Replacements in an antibody Fv designed against Arabidopsis PAP11

The starting design was an antibody Fv of 229 residues that could not be placed with confidence on its target, the probable chloroplastic plastid-lipid-associated protein 11 (PAP11) of Arabidopsis thaliana. All structures and binding effects described here came from computation rather than measurement.

Target sequence: CSIFANPAQRAKRKLLELISEEDRGLRTQKDPKKRDEIVNAIESMTVIGRSSITTDDSLSATWRLLWTTEKEQLFIIEKAGLFGTTAGDVLQVIDVNKRILNNVITFPPDGVFFVRSDIDIASPQRVNFRFNSAVLRGKNWELPLPPFGKGWFENVYMDGEIRVAKDIRGDYLIVDRAPYNWTESFV

Starting design: VH: QVQLQESGPGLVKPSQTLSLTCTVSGYTFTSYYIHWVRQAPGQGLEWMGSINPDGGSTSYNQKFKDRLTISKDTSKNQVVLTMTNMDPVDTATYYCARDSGYGLFYYGMDVWGHGTLVTVSS VL: DIVMTQTPLSLPVTPGEPASISCRASQSVSSYLAWYQQKPGQAPRLLIYDASNRATGIPPRFSGSGYGTDFTLTINNIESEDAAYYFCQQYDNWPYTFGEGTKVEIK

Here is the predicted structure of the unmutated complex.
């Protein structure tokens, strides 16, 4: 029966529909009812993803933000216009074999806020991270910032298209695989 | 000036429900996570849980999950702790504390309320 | 739960001398450790985060060190107002947990 062939696809489609017009989470910050609907859909994905390994080589990718509850990312996205720019893609670039994770907020045409991290795999679904450095970069300049912070996230669901995570602070992240690779230029 | 103030009953009978309120001022309520920590008389500190007041996402110490609820009222700049089925061992000073963290970062609890003593006694 | 063990539980000190408080975690917490001071009748005050970073407004006589399971708070040049309880706190994993506390007293 085809119903048994698609339960994950139905749950995934519902989740993606719920987040599709929420401006990466900016609208749901102001709509607790919609946020709760999305969290409930994330719990369905968690059940589907239970017992899977989400920390293997397929975690290595450039991941692009679709939706989050993390207020620091949302603040930066929301307030970029006050500083004469707009936030472009928000990325999480992971290489499991090199044990690195880079958080990137792009500010087209040339700006980037970039946080370098070390990671280690703590369990089949949990990744620990420690921030090493942060950089705010423009066209012809770069400002290093002191590193701060560490934590963990659990990838509660991952497939060839999306990843759903929950972190140590109880915030959620939904990302897809970007159609490009982002790399930091050495200067 | 950043301030946190706990309020609620000082005496609760066993099996009753405790409700404590943490009122914040001096900063944007939704910008910082709030934690609840308790301290039994003459004892150490025990983390109970936290809330992200921007949207209300909570995290609980598993010890309390069946009887602890942390909620918020953004219009009043308040976080509310509700704990059911109180027992004399729950006698403690209850603090709310502001998390100085940013995103996935935690830098400790930088601002604390004065605490409120709750005695659970027949 | 990660158990945080502090030694000593009571530490008599003489003003002007250094003092050290040890905190041991039951498993590695990397550098995810904070120290708090609590004076009688008051709420805790954050001293140190990330094992070694002083919080804003904390005098340089307070310093923290350690990594993994073994951590130390050092108070150089003890002053009489440093008489208080001191607690370590790990934040590597939920639930966050605190040490039992060390009472620092002036002899």
């Amino acid at each position: 029966c085809s119903i048994f062939a698609n339960p994950a696809q139905r749950a995934k489609r519902k989740l993606l529909e719920l987040i599709s017009e929420e401006d990466r989470g900016l609208r749901t910050q102001k709509d607790p009812k919609k946020r709760d609907e999305i969290v409930n859909a994330i719990e369905s994905m968690t059940v589907i993803g239970r017992s899977s390994i989400t920390t293997d080589d397929s975690l290595s990718a450039t991941w692009r933000l679709l939706w989050t509850t993390e207020k620091e990312q949302l603040f930066i996205i929301e307030k970029a216009g006050l500083f004469g720019t707009t936030a472009g893609d928000v990325l999480q670039v992971i290489d499991v074999n090199k044990r690195i994770l880079n958080n990137v907020i792009t500010f087209p045409p040339d700006g980037v806020f970039f946080v370098r991290s070390d990671i280690d795999i703590a369990s089949p679904q949990r990744v620990n991270f420690r921030f090493n450095s942060a950089v705010l970069r423009g066209k012809n300049w770069e400002l290093p910032l002191p590193p701060f912070g560490k934590g963990w996230f659990e990838n509660v669901y991952m497939d060839g298209e999306i990843r759903v995570a929950k972190d140590i602070r109880g915030d959620y992240l939904i990302v897809d695989r970007a159609p490009y690779n982002w790399t930091e230029s050495f200067v | 000036q950043v301030q946190l103030q706990e309020s609620g009953p000082g005496l609760v009978k066993p099996s009753q429900t405790l409700s404590l309120t943490c009122t914040v001022s001096g900063y944007t309520f939704t910008s910082y996570y709030i934690h609840w920590v308790r301290q039994a008389p003459g004892q150490g500190l025990e983390w109970m849980g936290s809330i992200n007041p921007d949207g209300g996402s909570t995290s609980y110490n598993q010890k309390f999950k069946d009887r602890l609820t942390i909620s918020k009222d953004t219009s009043k700049n308040q976080v509310v702790l509700t704990m059911t089925n109180m027992d004399p061992v729950d006698t403690a000073t209850y603090y709310c504390a502001r998390d100085s963290g940013y995103g996935l970062f935690y830098y400790g609890m930088d601002v604390w309320g004065h605490g409120t003593l709750v005695t659970v006694s027949s | 739960d990660i158990v945080m063990t502090q030694t000593p539980l009571s530490l008599p000190v003489t003003p002007g001398e250094p003092a050290s408080i040890s905190c041991r975690a039951s498993q590695s917490v990397s550098s995810y450790l904070a120290w708090y001071q609590q004076k009688p009748g008051q709420a805790p005050r954050l001293l140190i985060y990330d094992a070694s970073n002083r919080a804003t407004g904390i005098p340089p006589r307070f310093s923290g060190s350690g990594y993994g399971t073994d951590f130390t708070l050092t108070i150089n040049n003890i002053e009489s107002e440093d008489a208080a309880y001191y607690f370590c706190q790990q934040y590597d994993n939920w639930p966050y947990t605190f040490g039992e506390g060390t009472k620092v007293e002036i002899k």

Binder residues carry the label VH or VL, and unlabelled residues belong to the target. Numbering is sequential along each chain and follows no antibody scheme.

The first mutant combined VH D54S in CDR-H2 with VH G103K in CDR-H3, and its predicted affinity was as poor as that of the starting design. Removing a negative charge from one loop and adding a positive charge to the other yielded no reliable binding geometry.

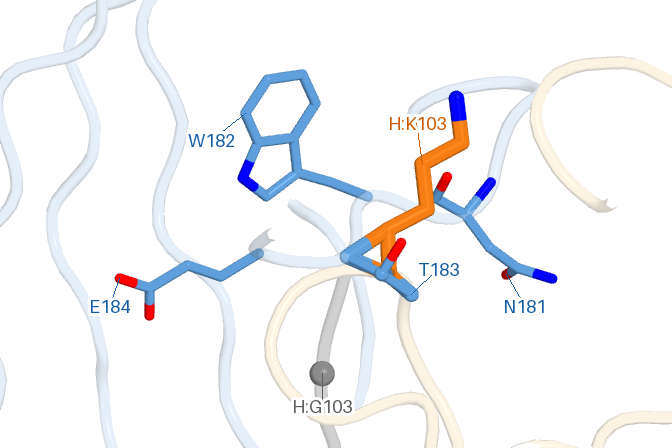
VH G103K, with the old binder laid onto the new pose, showing the old residue in gray, the new side chain in orange and target N181, W182, T183 and E184 in blue. Each close-up shows one of several predicted models, with close polar atoms joined by dashes; some don't hold up in repeat predictions, and the text doesn't count them.

Pairing VH D54S with VH G103S also left predicted affinity unchanged. Serine added only a small polar group to CDR-H3, and the position of the Fv remained uncertain.

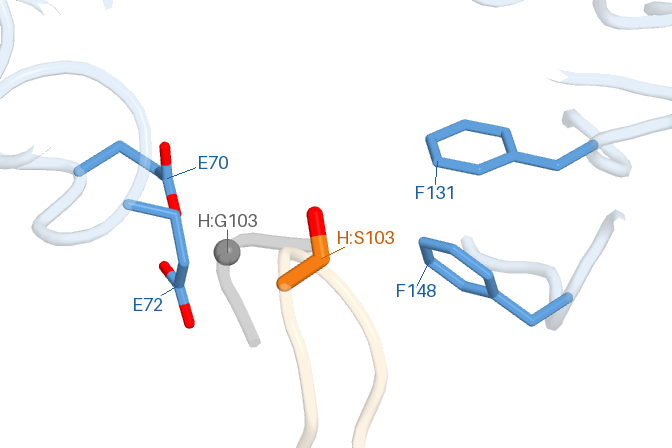
VH G103S with target E70, E72, F131 and F148.

The next mutant carried VH S57E in CDR-H2 and VH G103N, and predicted affinity was no higher. The acidic side chain and the neutral amide produced no dependable contacts to interpret.

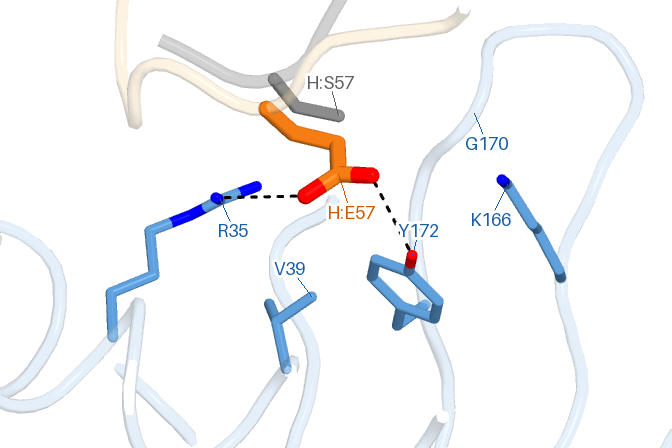
VH S57E with target R35, V39, K166, G170 and Y172.

VH S50W in CDR-H2, together with VH D54S and VH G103D, made no difference to predicted affinity. A large aromatic group at VH 50 and an acid at VH 103 still left the complex undefined.

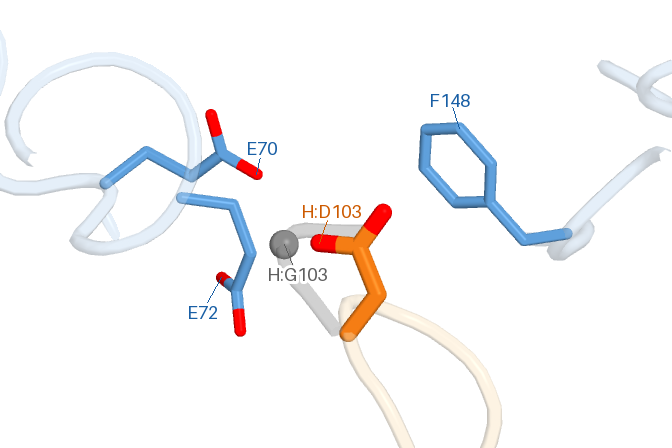
VH G103D with target E70, E72 and F148.

With VH D54S and VH G103N, predicted affinity again stayed level, and the starting design was retained. No combination with a charged or small polar residue at VH 103 had settled the Fv on the target.

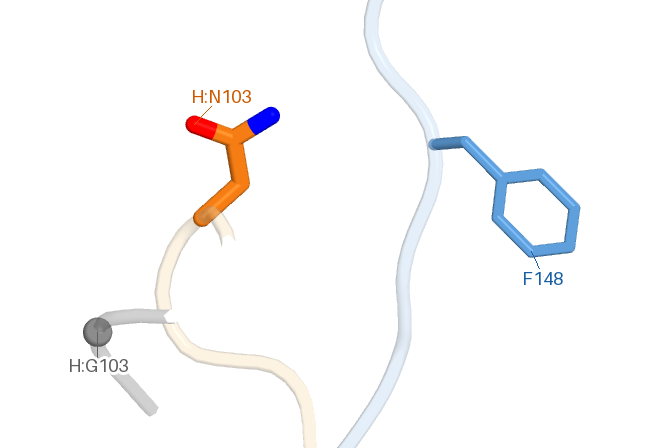
VH G103N near target F148, with the old binder laid onto the new pose.

Combining VH D54S, VH S57Y and VH G103W gave far higher predicted affinity, and this mutant became the best design so far. The Fv now adopted a defined position. VH W103 lay against E70, E72, Q73, I76, F113 and F148, while its backbone formed hydrogen bonds with E72 and R169. VH Y57 rested on R35, V39, W67 and T69, and VH S54 formed a hydrogen bond with Q29. The two aromatic side chains probably buried nonpolar surface that glycine and serine could not cover. VH D54S had not sufficed in earlier combinations, but the gain could not be assigned to any single replacement.

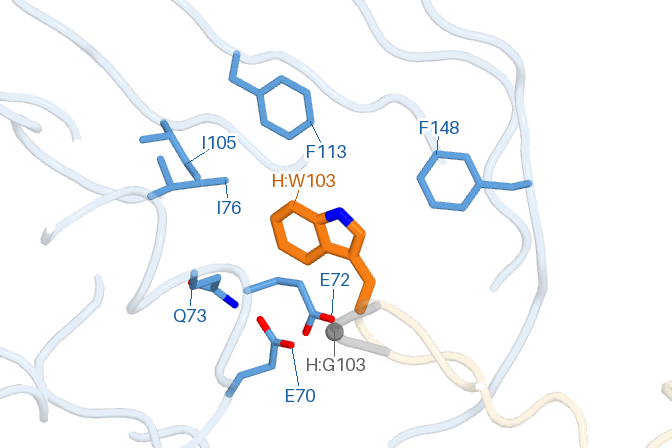
VH G103W with target E70, E72, Q73, I76, I105, F113 and F148.

On this background, VH W103Y and VH L104F in CDR-H3, with VL D92N in CDR-L3, lowered predicted affinity and were not kept. VH Y103 preserved the backbone hydrogen bonds but packed only against E72 and F148. VH L104 had touched F129 and D167, whereas the phenylalanine touched E70, F129 and F131. At VL 92, a salt bridge to R126 became a hydrogen bond, and the backbone bond to W152 disappeared. VH Y102 also lost its packing, and VH S54 its bond to Q29. Reduced aromatic contact at VH 102 and 103 was a plausible cause, although the replacements were not separated.

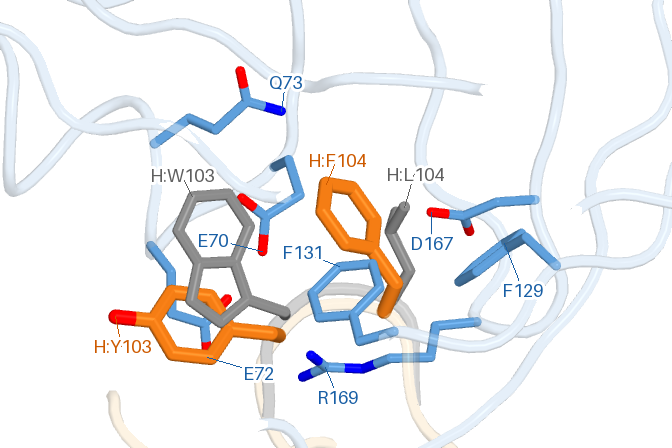
VH W103Y and VH L104F with target E70, E72, Q73, F129, F131, D167 and R169.

Predicted affinity was far lower when VH Y102D in CDR-H3 accompanied VL D92N, so the best design so far stood. VH Y102 had lain against E72 and F148, but the aspartate reached only E72. This probably cost aromatic packing while bringing like charges together. VL N92 again exchanged the R126 salt bridge for a hydrogen bond. Despite some new contacts elsewhere, VH W103 lost its contact with Q73 and its backbone bond to R169, and VH S54 no longer bonded to Q29.

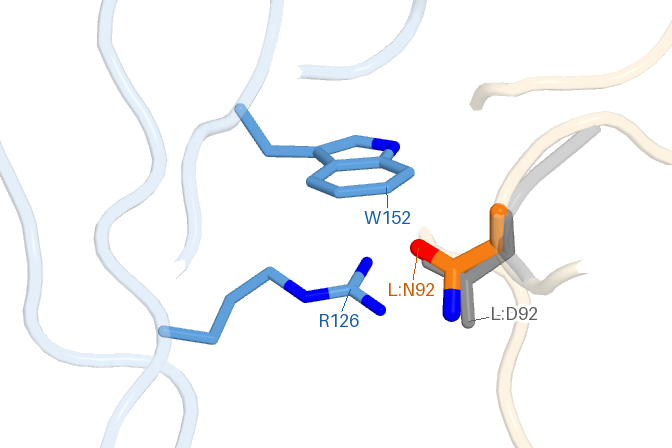
VL D92N with target R126 and W152.

VL S30D in CDR-L1 together with VL D92N gave higher predicted affinity, and both replacements were carried forward. VL S30 had made no consistent contact, whereas the aspartate grazed N128 and K150, where the positive lysine may have attracted it. VL N92 bonded to R126 through both backbone and side chain, giving up the salt bridge and the bond to W152. Backbone hydrogen bonds appeared from VH G101 to R169 and from VL Y91 to W152, while that from VH F105 to R169 was lost. These mixed changes did not clearly explain the gain. The result did suggest that VL D92N had not been the main liability in the two preceding mutants.

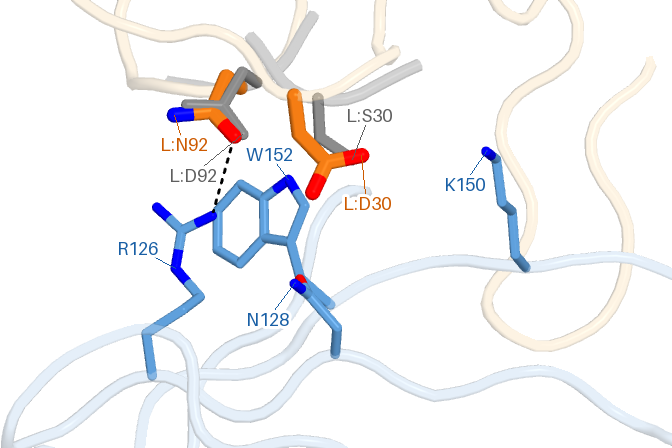
VL D92N and VL S30D with target R126, N128, K150 and W152.

Adding VH S50M and the CDR-L1 replacement VL S31D left predicted affinity about the same, and neither was retained. The methionine reached R169 from a position that had lacked a stable contact, and VL D31 turned a hydrogen bond with K150 into a salt bridge. VH D99 gained a salt bridge with R169 and VH L104 met F131, while VH S54 lost a backbone bond to Q29. The added contacts brought no net benefit, perhaps because charged groups must shed bound water in order to pair.

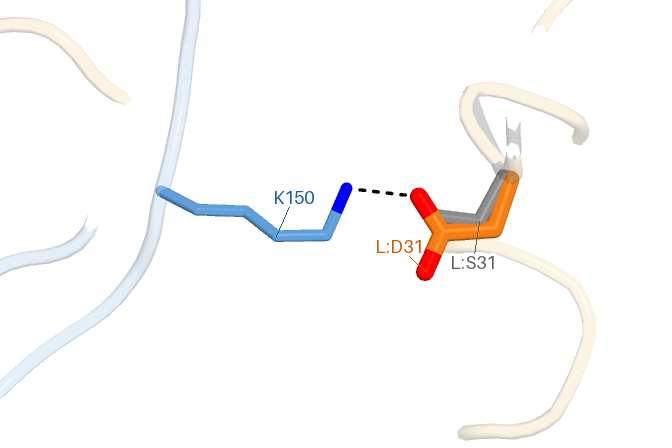
VL S31D with target K150.

A mutant combining VH W103Y with the reversions VL D30S and VL N92D had far lower predicted affinity and was set aside. In the best design so far, VH W103 contacted E72, I76, F113 and F131. Tyrosine kept E72 and F131 but traded the hydrophobic I76 and F113 for the polar E70 and Q73. VL D92 recovered its salt bridge with R126, and VL S30 no longer reached K150. Undoing the earlier VL gain probably explained part of the decline. However, both mutants containing VH Y103 had lost I76 and F113, suggesting that the larger tryptophan ring filled this site better.

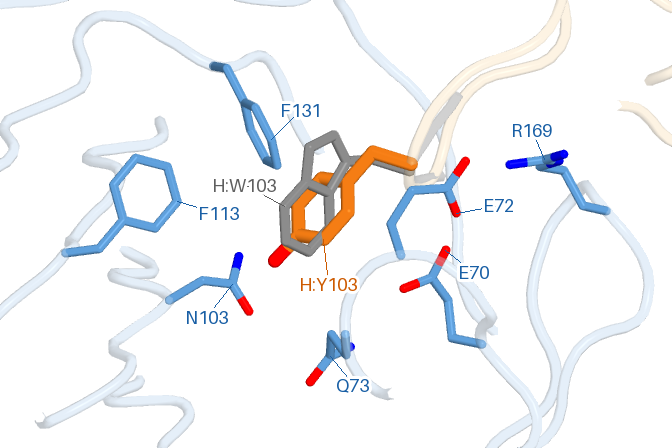
VH W103Y with target E70, E72, Q73, F113, F131 and R169.

The single replacement VL Y32W in CDR-L1 gave slightly higher predicted affinity and was incorporated into the best design so far. The tyrosine had packed against K150, G151, W152 and I168 and formed hydrogen bonds with N128 and the backbone of G151. Tryptophan kept the same packing partners without those bonds. Its broader ring apparently made up for the missing hydroxyl, suggesting that surface coverage mattered at this position.

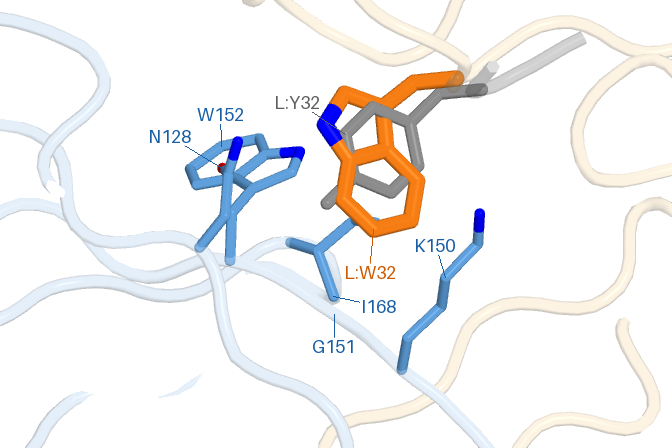
VL Y32W with target N128, K150, G151, W152 and I168.

With VL Y91V alone, in CDR-L3, predicted affinity was far lower, and the tyrosine was kept. VL Y91 had contacted I168 and formed a backbone hydrogen bond with W152, but the valine mutant could no longer be reliably placed on the target. Valine can form the same backbone bond in principle, so the ring probably mattered through its packing or its support of the neighbouring loops.

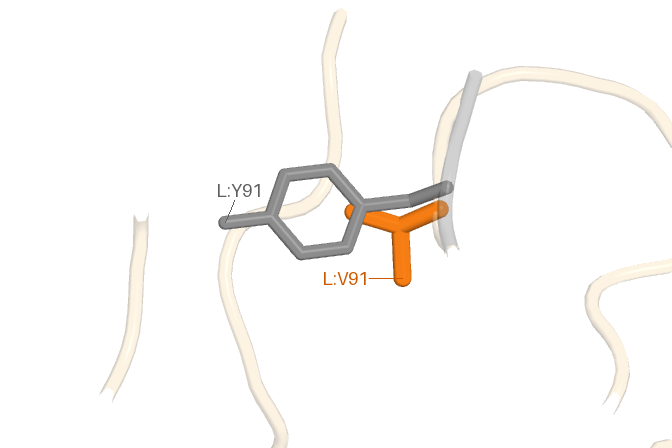
VL Y91V, with the old binder laid onto the new pose and no target residue close enough to be drawn.

VH Y102D, VL S31D and the reversion VL W32Y together gave lower predicted affinity and were not adopted. VH D102 lost the tyrosine's contact with F148 and only brushed E72 and R169. VL D31 again formed a salt bridge with K150, while VL Y32 regained the bond to G151 but did not pack against K150. VH W103 lost its backbone bond to R169, and VH F105 its contact with F129. Both mutants containing VH Y102D had thus declined, consistent with a need for a ring beside F148, although this replacement was never tested alone.

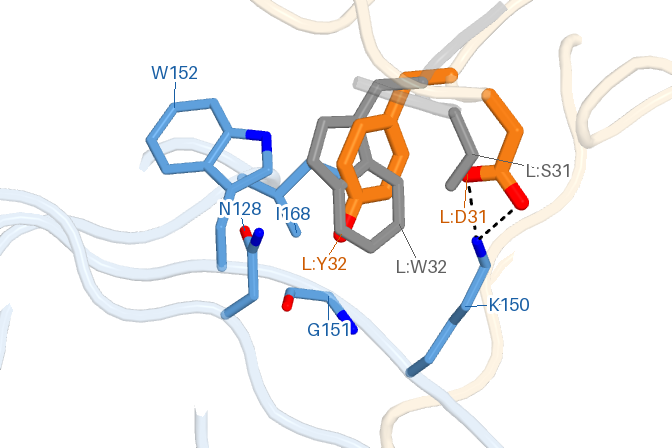
VL W32Y and VL S31D with target N128, K150, G151, W152 and I168.

The best design overall carried VH D54S, S57Y and G103W with VL S30D, Y32W and D92N. It had a confidently modelled interface and far higher predicted affinity than the starting design.

Final design: VH: QVQLQESGPGLVKPSQTLSLTCTVSGYTFTSYYIHWVRQAPGQGLEWMGSINPSGGYTSYNQKFKDRLTISKDTSKNQVVLTMTNMDPVDTATYYCARDSGYWLFYYGMDVWGHGTLVTVSS VL: DIVMTQTPLSLPVTPGEPASISCRASQSVDSWLAWYQQKPGQAPRLLIYDASNRATGIPPRFSGSGYGTDFTLTINNIESEDAAYYFCQQYNNWPYTFGEGTKVEIK

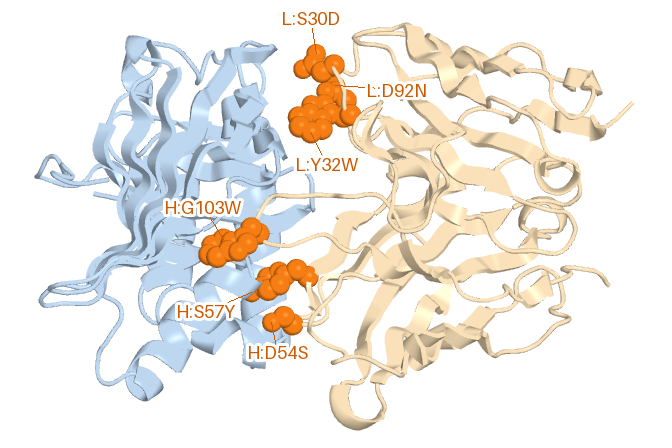
The whole final complex, with the target in pale blue, the binder in pale orange and the side chains that differ from the start as orange spheres.

Overall, the predictions favored broad aromatic contact with PAP11. In CDR-H3, this meant tryptophan at VH 103 against I76 and F113 and tyrosine at VH 102 against F148, with VH L104 and VH F105 covering F129. In CDR-H2, they favored tyrosine at VH 57 against V39 and W67, accompanied by a small hydrogen-bonding serine at VH 54 near Q29. On the other chain, they favored tyrosine at VL 91 beside I168 and, slightly, tryptophan at VL 32 over K150 to W152. Aspartate at VL 30 and asparagine at VL 92 were favored as a pair, bonding to N128 and R126 in the final model. The predictions argued against valine at VL 91 and, from combined replacements only, against aspartate at VH 102 and the smaller or charged residues tried at VH 103. Additional salt bridges were not a dependable route to higher predicted affinity.